# Substitutions in a nanobody against a phage tail protein

Target, phage tail protein: MASLKDLIRKAQDIRHQDDVEIPEWVPGARFRVTGLPSGDWEAYQNSLTKMTRKDSADSIEMSVKSRKAEIVAKALRDQETGELVFPDLREGIAILSKRSAGIVGGLFDLCRHLSDDNKDFTVRVQEAEAGFGDGQS

Starting nanobody, numbered sequentially along the chain: QVQLVESGGGLVQPRGSLRLSCAASGFTVEDYWVSWYRQAPGKEREMVSTILSGGIIFNYSDSVKGRFTISRDNAKNTVYLHMNSLKPEDTAVYYCNARSGYLSPWGQGTQVTVSS

The predicted pose of the binder on its target:
């Protein structure tokens, strides 16, 4: 009989989105974006809380962009091969940090969505509509 | 006031094309996830395609992949769904909706009818 530990180890609770296109980067290319496990998100949050108070607003903004780039570099894959687009994390951060904040931010938001949501978007829409449409206070 | 208004539907022959429009007021579409949904009679509403910041797009259904293209015109604050090679099974009311925490209110939608 499998233990609860063994069942948890085998759980498939990390989601992904296929058929992601980023036309301003590579028209026609198909990407996969994956969610990331809790450890990566804890590391991300820890890196934000360690910023010093003497940092300027511009320095903080650049550090946050670099931290978002790290999350994206870990999440962005070539759909055909399943491999990371940026297998060297340091290089991926450097490349992504020079790209549009809108595109990197959008990929970060998709990664966060895939990490936090346990249901597809259609199910969440129905749940949200039920909550609003019920007249619940 | 946040509002999304769908238009551009109509009656079309199989293999035909249509361009649906989703005009937004009260917010900037570039800053939100904007999705097209469709609902056929007797079926649940399903997501078709999504566009988000930076022009990142994805399609939810293999049945529309390669035939439908979502796009955005930031100057007109409008999102489009370009539908090509239409089939009778694409017949539905099409809606657009935006997400930034909560979905915007559903509009009336726009009817697409593909006759045989």
């Amino acid at each position: 009989m499998a233990s609860l530990k063994d069942l948890i180890r085998k759980a498939q609770d990390i989601r992904h989105q296929d058929d992601v296109e980023i036309p301003e980067w590579v028209p026609g290319a198909r990407f996969r974006v994956t969610g990331l496990p809790s450890g990566d998100w804890e590391a991300y949050q820890n890196s934000l809380t360690k910023m010093t108070r003497k940092d300027s607003a511009d320095s903080i903004e650049m550090s946050v962009k670099s931290r978002k780039a790290e999350i994206v570099a870990k999440a962005l894959r070539d759909q055909e091969t399943g491999e990371l687009v940026f297998p060297d994390l340091r290089e991926g951060i450097a490349i992504l940090s020079k790209r549009s904040a809108g595109i990197v931010g959008g990929l970060f938001d998709l990664c966060r969505h895939l990490s936090d949501d346990n249901k597809d978007f259609t199910v969440r829409v129905q749940e949200a509509e039920a909550g609003f449409g019920d007249g619940q206070s | 006031q946040v509002q999304l208004v769908e238009s551009g539907g109509g009656l079309v022959q199989p293999r035909g094309s249509l361009r649906l429009s989703c005009a937004a007021s009260g917010f900037t579409v570039e800053d939100y996830w904007v999705s097209w949904y469709r609902q056929a009679p007797g079926k649940e509403r399903e997501m078709v395609s999504t566009i988000l910041s930076g022009g990142i797009i994805f399609n939810y259904s293999d049945s529309v992949k390669g035939r439908f293209t979502i796009s955005r015109d930031n100057a007109k604050n409008t999102v489009y769904l370009h539908m090509n090679s239409l089939k009778p099974e694409d017949t539905a009311v099409y809606y657009c909706n935006a997400r930034s925490g909560y979905l915007s209110p559903w509009g009336q939608g726009t009817q697409v009818t593909v006759s045989s």

All structures and binding outcomes described here were computed, and none was measured in an experiment.

## Gly55 to His and Leu103 to Ile

With Gly55 changed to His and Leu103 to Ile, the first candidate ranked worse than the starting nanobody, which remained the template. In CDR3, Leu103 had packed against target Val125, whereas Ile only grazed target Arg124. His55, in CDR2, added little contact. The lost hydrophobic packing may explain the decline.

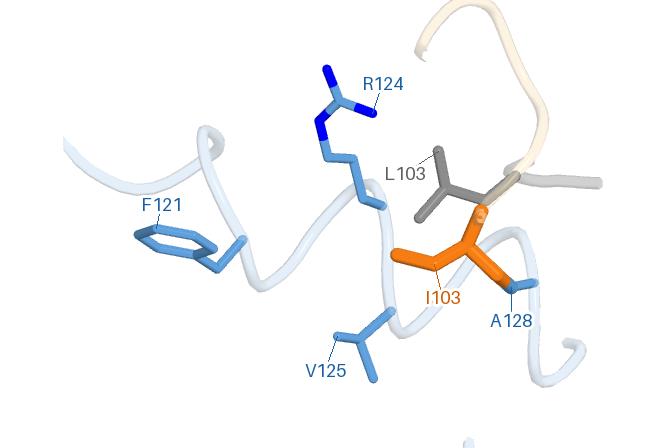
Leu103 to Ile near target Arg124 and Val125, with the old side chain gray, the new one orange and target residues blue. Each close-up shows one of several predicted models, with close polar atoms joined by dashes; the text follows the consensus of the predictions, so the two can differ.

## Ile57 to Arg and Phe58 to Met

Substituting Arg for Ile57 and Met for Phe58 left the ranking essentially unchanged, and neither was kept. Residue 57 retained its backbone hydrogen bond with target Glu21, and Arg added packing on target Pro23. Met58 covered target Gln17, Val20 and Leu110 as Phe had, suggesting that this site needed no aromatic ring.

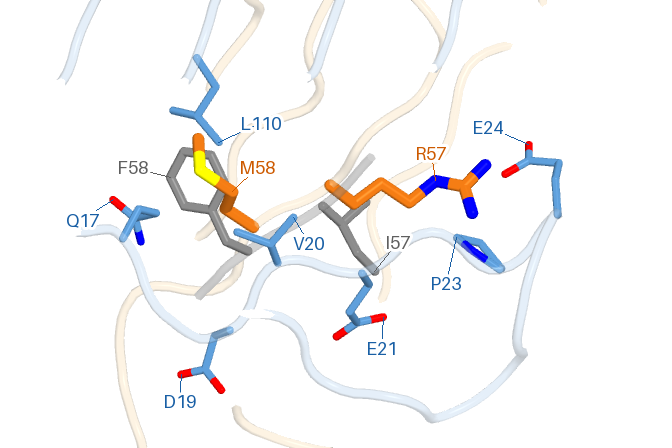
Ile57 to Arg and Phe58 to Met beside target Gln17, Val20, Glu21, Pro23 and Leu110.

## Ser53 to Ala and Tyr102 to Asp

The candidate carrying Ser53 to Ala and Tyr102 to Asp ranked level with the template and was set aside. Ser and Ala both merely brushed target Gly102 and Gly106, while Asp102 gave up only a marginal contact with target Phe132.

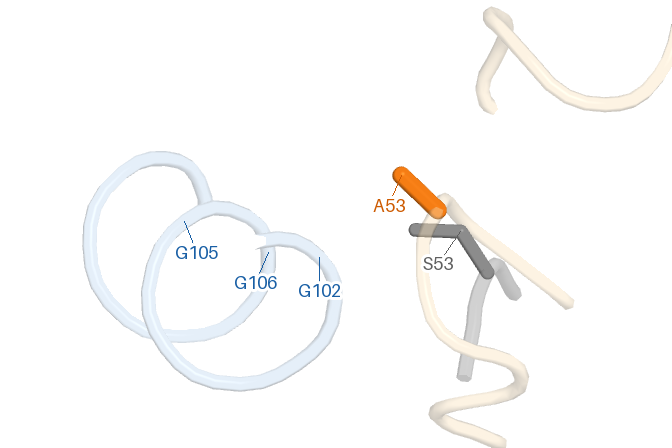
Ser53 to Ala near target Gly102, Gly105 and Gly106.

## Ser35 to Ile and Phe58 to Asp

Changing Ser35 to Ile and Phe58 to Asp produced a far worse ranking, with no reliable complex modelled. Ser35, in CDR1, had scarcely reached target Phe121. A carboxylate at 58 would be poorly suited to nonpolar target Val20 and Leu110, although the bulkier Ile35 may also have contributed.

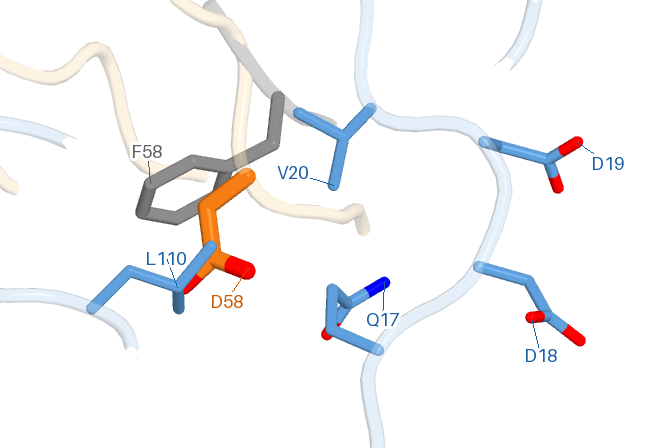
Phe58 to Asp near target Gln17, Asp19, Val20 and Leu110.

## Trp33 to Tyr and Ile56 to Arg

The pairing of Trp33 to Tyr with Ile56 to Arg was predicted to bind much more weakly, and its placement was uncertain. Trp33 had rested on target Asp109, Leu110 and His113, and Ile56 on target Ile103, Gly106 and Leu107. Either a smaller ring or a charge on that hydrophobic surface could have disrupted the fit.

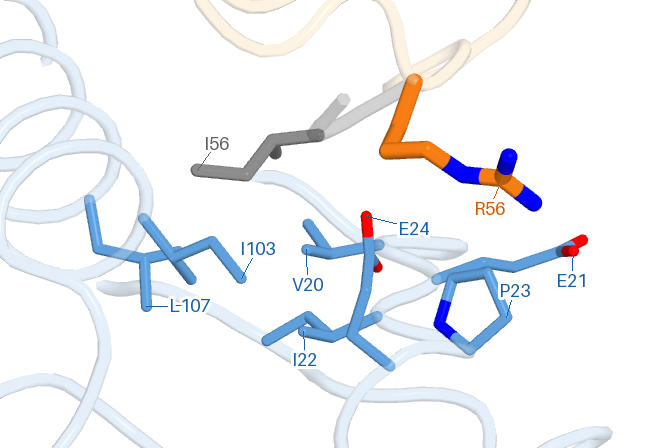
Ile56 to Arg near target Ile22, Ile103 and Leu107.

## Ile56 to Gln and Phe58 to Tyr

Replacing Ile56 with Gln and Phe58 with Tyr ranked far worse and gave no dependable binding orientation. Both substitutions brought polar groups to positions that had faced target Leu107 and Leu110, where shedding water would probably be costly.

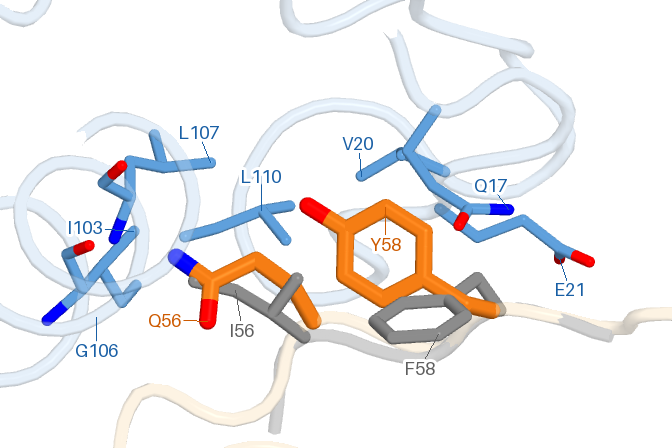
Ile56 to Gln and Phe58 to Tyr, overlaid on the template's pose, near target Val20, Ile103, Leu107 and Leu110.

## Gly55 to Ala and Leu103 to Arg

Gly55 to Ala with Leu103 to Arg was predicted to bind more weakly. Ala55 stayed at the fringe of target Glu21 and Pro23, and Arg103 lost the packing on target Val125. The nanobody shifted, bringing its Tyr60 against target Gln17. As in the first candidate, losing either the leucine contact or glycine's backbone freedom could have been responsible.

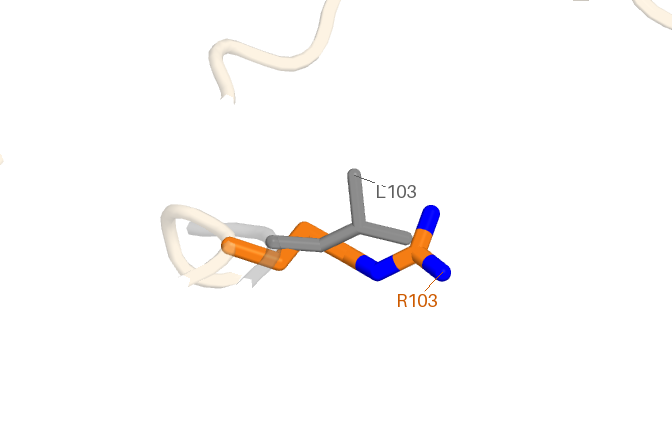
Leu103 to Arg, with the template overlaid on the new pose and no target residue close enough to draw.

## Phe58 to Lys and Asn59 to Lys

Lysines in place of Phe58 and Asn59 ranked far worse, and the nanobody could not be positioned with confidence. Asn59 had lightly touched target Gln17, Asp19 and Glu21. Those acidic neighbors might seem to invite lysine, but any attraction apparently failed to offset costs such as placing a charge against target Val20 and Leu110.

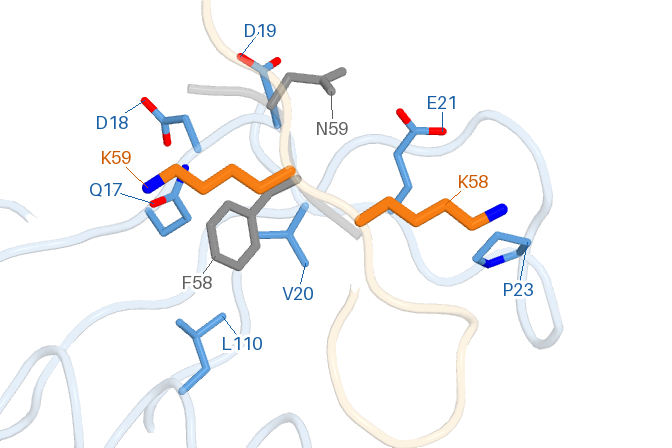
Phe58 to Lys and Asn59 to Lys, overlaid on the template's pose, near target Asp19, Val20, Glu21 and Leu110.

## Phe58 to Leu and Ser100 to Arg

With Phe58 changed to Leu and Ser100 to Arg, the candidate was predicted to bind more tightly and became the template. Leu58 kept the packing on target Val20 and Leu110, while residue 100 made no consistent contact in either form. In the shifted complex, binder Asn59 hydrogen-bonded to target Glu21 and the Asp19 backbone, and binder Phe27 met target Phe132. The smaller leucine may have let CDR2 settle closer, though its effect was not isolated.

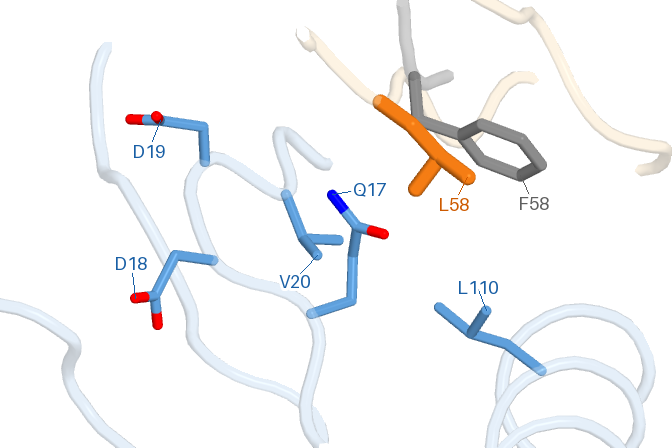
Phe58 to Leu near target Gln17, Val20 and Leu110.

## Ile56 to Val and Ile57 to Val

Shortening both Ile56 and Ile57 to Val ranked far worse than the new template. The backbone bond from residue 57 to target Glu21 survived, but Val56 packed on target Ile22 and Leu107, losing Ile103 and Gly106. The nanobody moved, and its Val2, Phe27 and Tyr32 left target Phe132. Hydrophobicity alone thus seemed insufficient at 56, where reach may also have mattered.

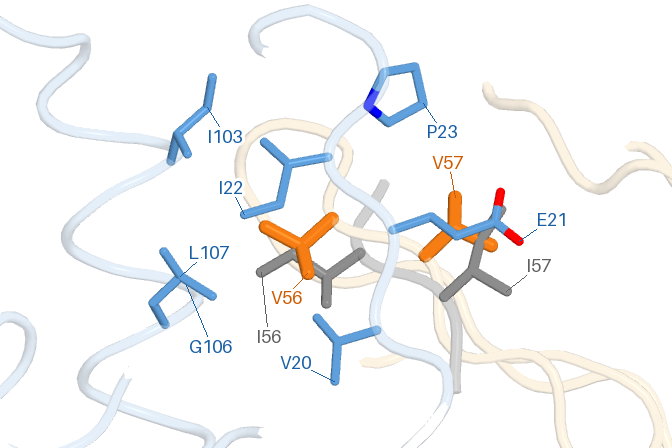
Ile56 to Val and Ile57 to Val near target Glu21, Ile22, Ile103, Gly106 and Leu107.

## Ser53 to Ile and Arg100 to Lys

Ser53 to Ile with Arg100 to Lys made no appreciable difference to the ranking, so the template stood. Ile53 still only skimmed target Gly102 and Gly106, and Lys100 found no lasting partner. As the complex shifted, binder Leu52 gained target Gly106 while binder Phe27 lost target Phe132.

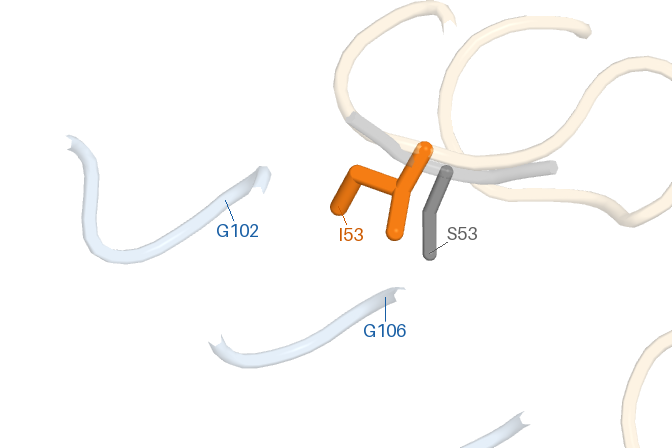
Ser53 to Ile near target Gly102 and Gly106.

## Phe27 to Ser and Gly54 to Val

Much weaker binding was predicted for Phe27 to Ser combined with Gly54 to Val. Ser27 lost target Phe132, as did binder Val2, Tyr32 and Ser104, although binder Met47 gained target Phe121. Val54 pressed on target Gly102 and Ile103, which glycine had hardly touched, and its bulk may have displaced the nanobody.

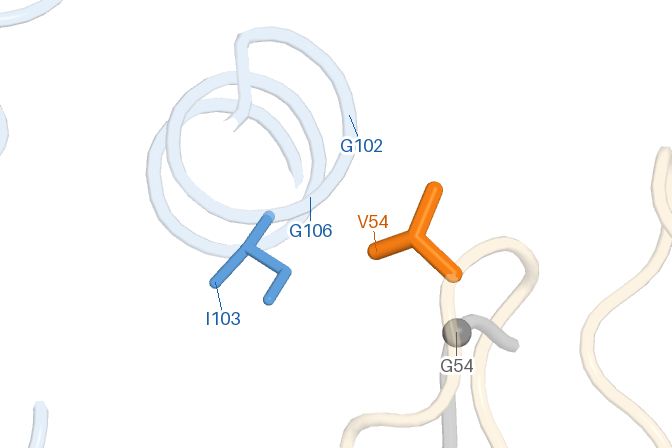
Gly54 to Val near target Gly102, Ile103 and Gly106.

## Tyr32 to Val and Trp33 to Phe

Changing Tyr32 to Val and Trp33 to Phe ranked worse. Val32 barely reached target Phe132, and Phe33 held target Asp109 but lost Leu110. Binder Ser53 gained a hydrogen bond to the target Gly102 backbone, while binder Asn59 lost its bond to the target Asp19 backbone. The smaller CDR1 side chains probably covered too little surface.

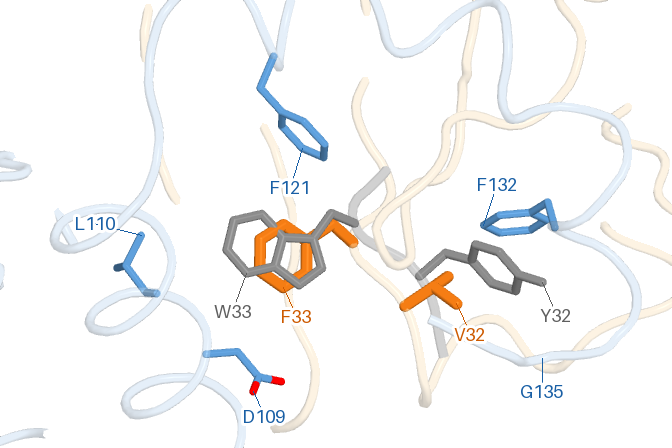
Tyr32 to Val and Trp33 to Phe near target Asp109, Leu110 and Phe132.

## Leu58 to Asn and Arg99 to Phe

The candidate with Leu58 to Asn and Arg99 to Phe ranked far worse, yielding no trustworthy complex. Asn resembles Leu in size but offers a polar amide to target Val20 and Leu110. Arg99 had packed on target Phe121, so its replacement may have shared responsibility.

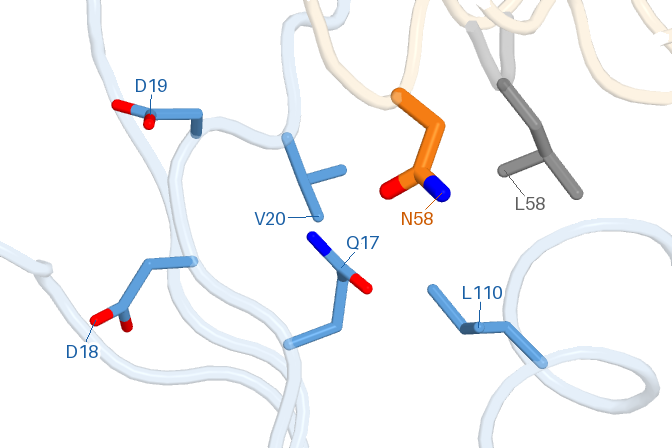
Leu58 to Asn near target Gln17, Val20 and Leu110.

## Leu52 to Ile and Tyr102 to Leu

Leu52 to Ile together with Tyr102 to Leu ranked better, and both were carried into the template. Ile52 packed on target Gly106, whereas Leu had lain against target Leu110. Leu102 gave up the tyrosine's contacts with target Glu127 and Gly131, and the repositioned nanobody lost its packing on target Phe132. Ile may have fitted the helix surface exposed at glycine more snugly, but the contacts did not clearly explain the gain.

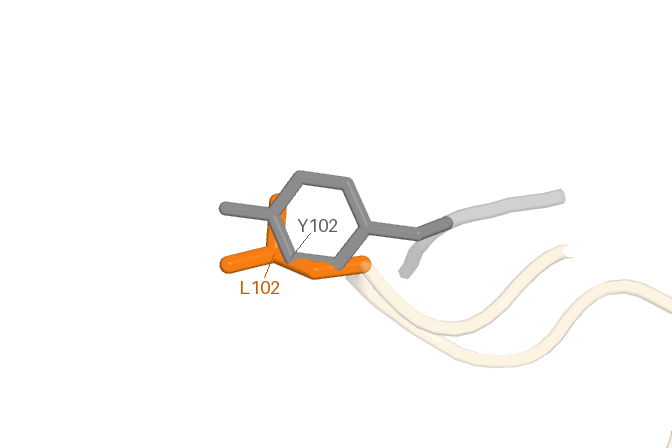
Tyr102 to Leu, with the previous template overlaid on the new pose and no target residue close enough to draw.

## Trp33 to Leu and Leu102 to Gln

Substituting Leu for Trp33 and Gln for Leu102 was predicted to bind far more weakly. Residue 33 moved from target Asp109, Leu110 and His113 to Phe121 and Thr122. Binder Leu58 lost target Gln17 and Leu110, while binder Lys65 gained packing on target Asp19. Since residue 102 had no stable contact in either form, loss of the broad indole ring was the likelier cause.

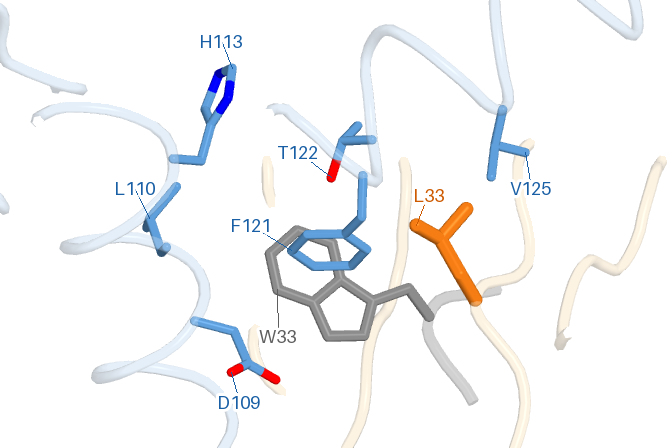
Trp33 to Leu near target Asp109, Leu110, His113, Phe121 and Thr122.

## The final design and the target's preferences

The best design carried Leu52 to Ile, Phe58 to Leu, Ser100 to Arg and Tyr102 to Leu. It ranked far better than the starting nanobody, and its interface was predicted with confidence.

Final sequence: QVQLVESGGGLVQPRGSLRLSCAASGFTVEDYWVSWYRQAPGKEREMVSTIISGGIILNYSDSVKGRFTISRDNAKNTVYLHMNSLKPEDTAVYYCNARRGLLSPWGQGTQVTVSS

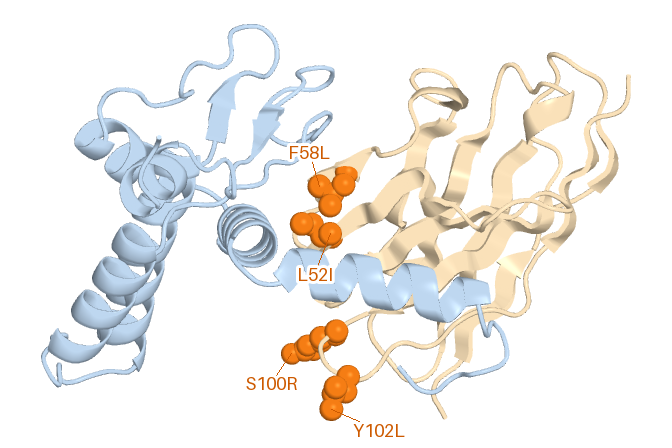
The final complex, with the target pale blue, the nanobody pale orange and side chains that differ from the start as orange spheres.

The predictions favored a hydrophobic face against the target's helical surface: Trp33 on target Asp109, Leu110 and His113, Ile52 on target Gly106, and Ile56 on target Ile103, Gly106 and Leu107. Position 58, facing target Gln17, Val20 and Leu110, suited a nonpolar side chain, with Leu in the best design and Phe or Met tolerated.

Polar contacts held the neighboring target loop. The backbone of binder residue 57 paired with target Glu21, binder Asn59 hydrogen-bonded to target Gln17, Asp19 and Glu21, and framework Lys65 formed a salt bridge with target Asp19. Binder positions 53 and 100 appeared permissive, and packing on target Phe132 proved dispensable in the final model.

Although substitutions were always tested in pairs, the predictions argued against polar or charged residues at 56 and 58, shortening Ile56, or replacing Trp33. More tentatively, they favored leaving Gly54, Gly55 and Leu103 unchanged.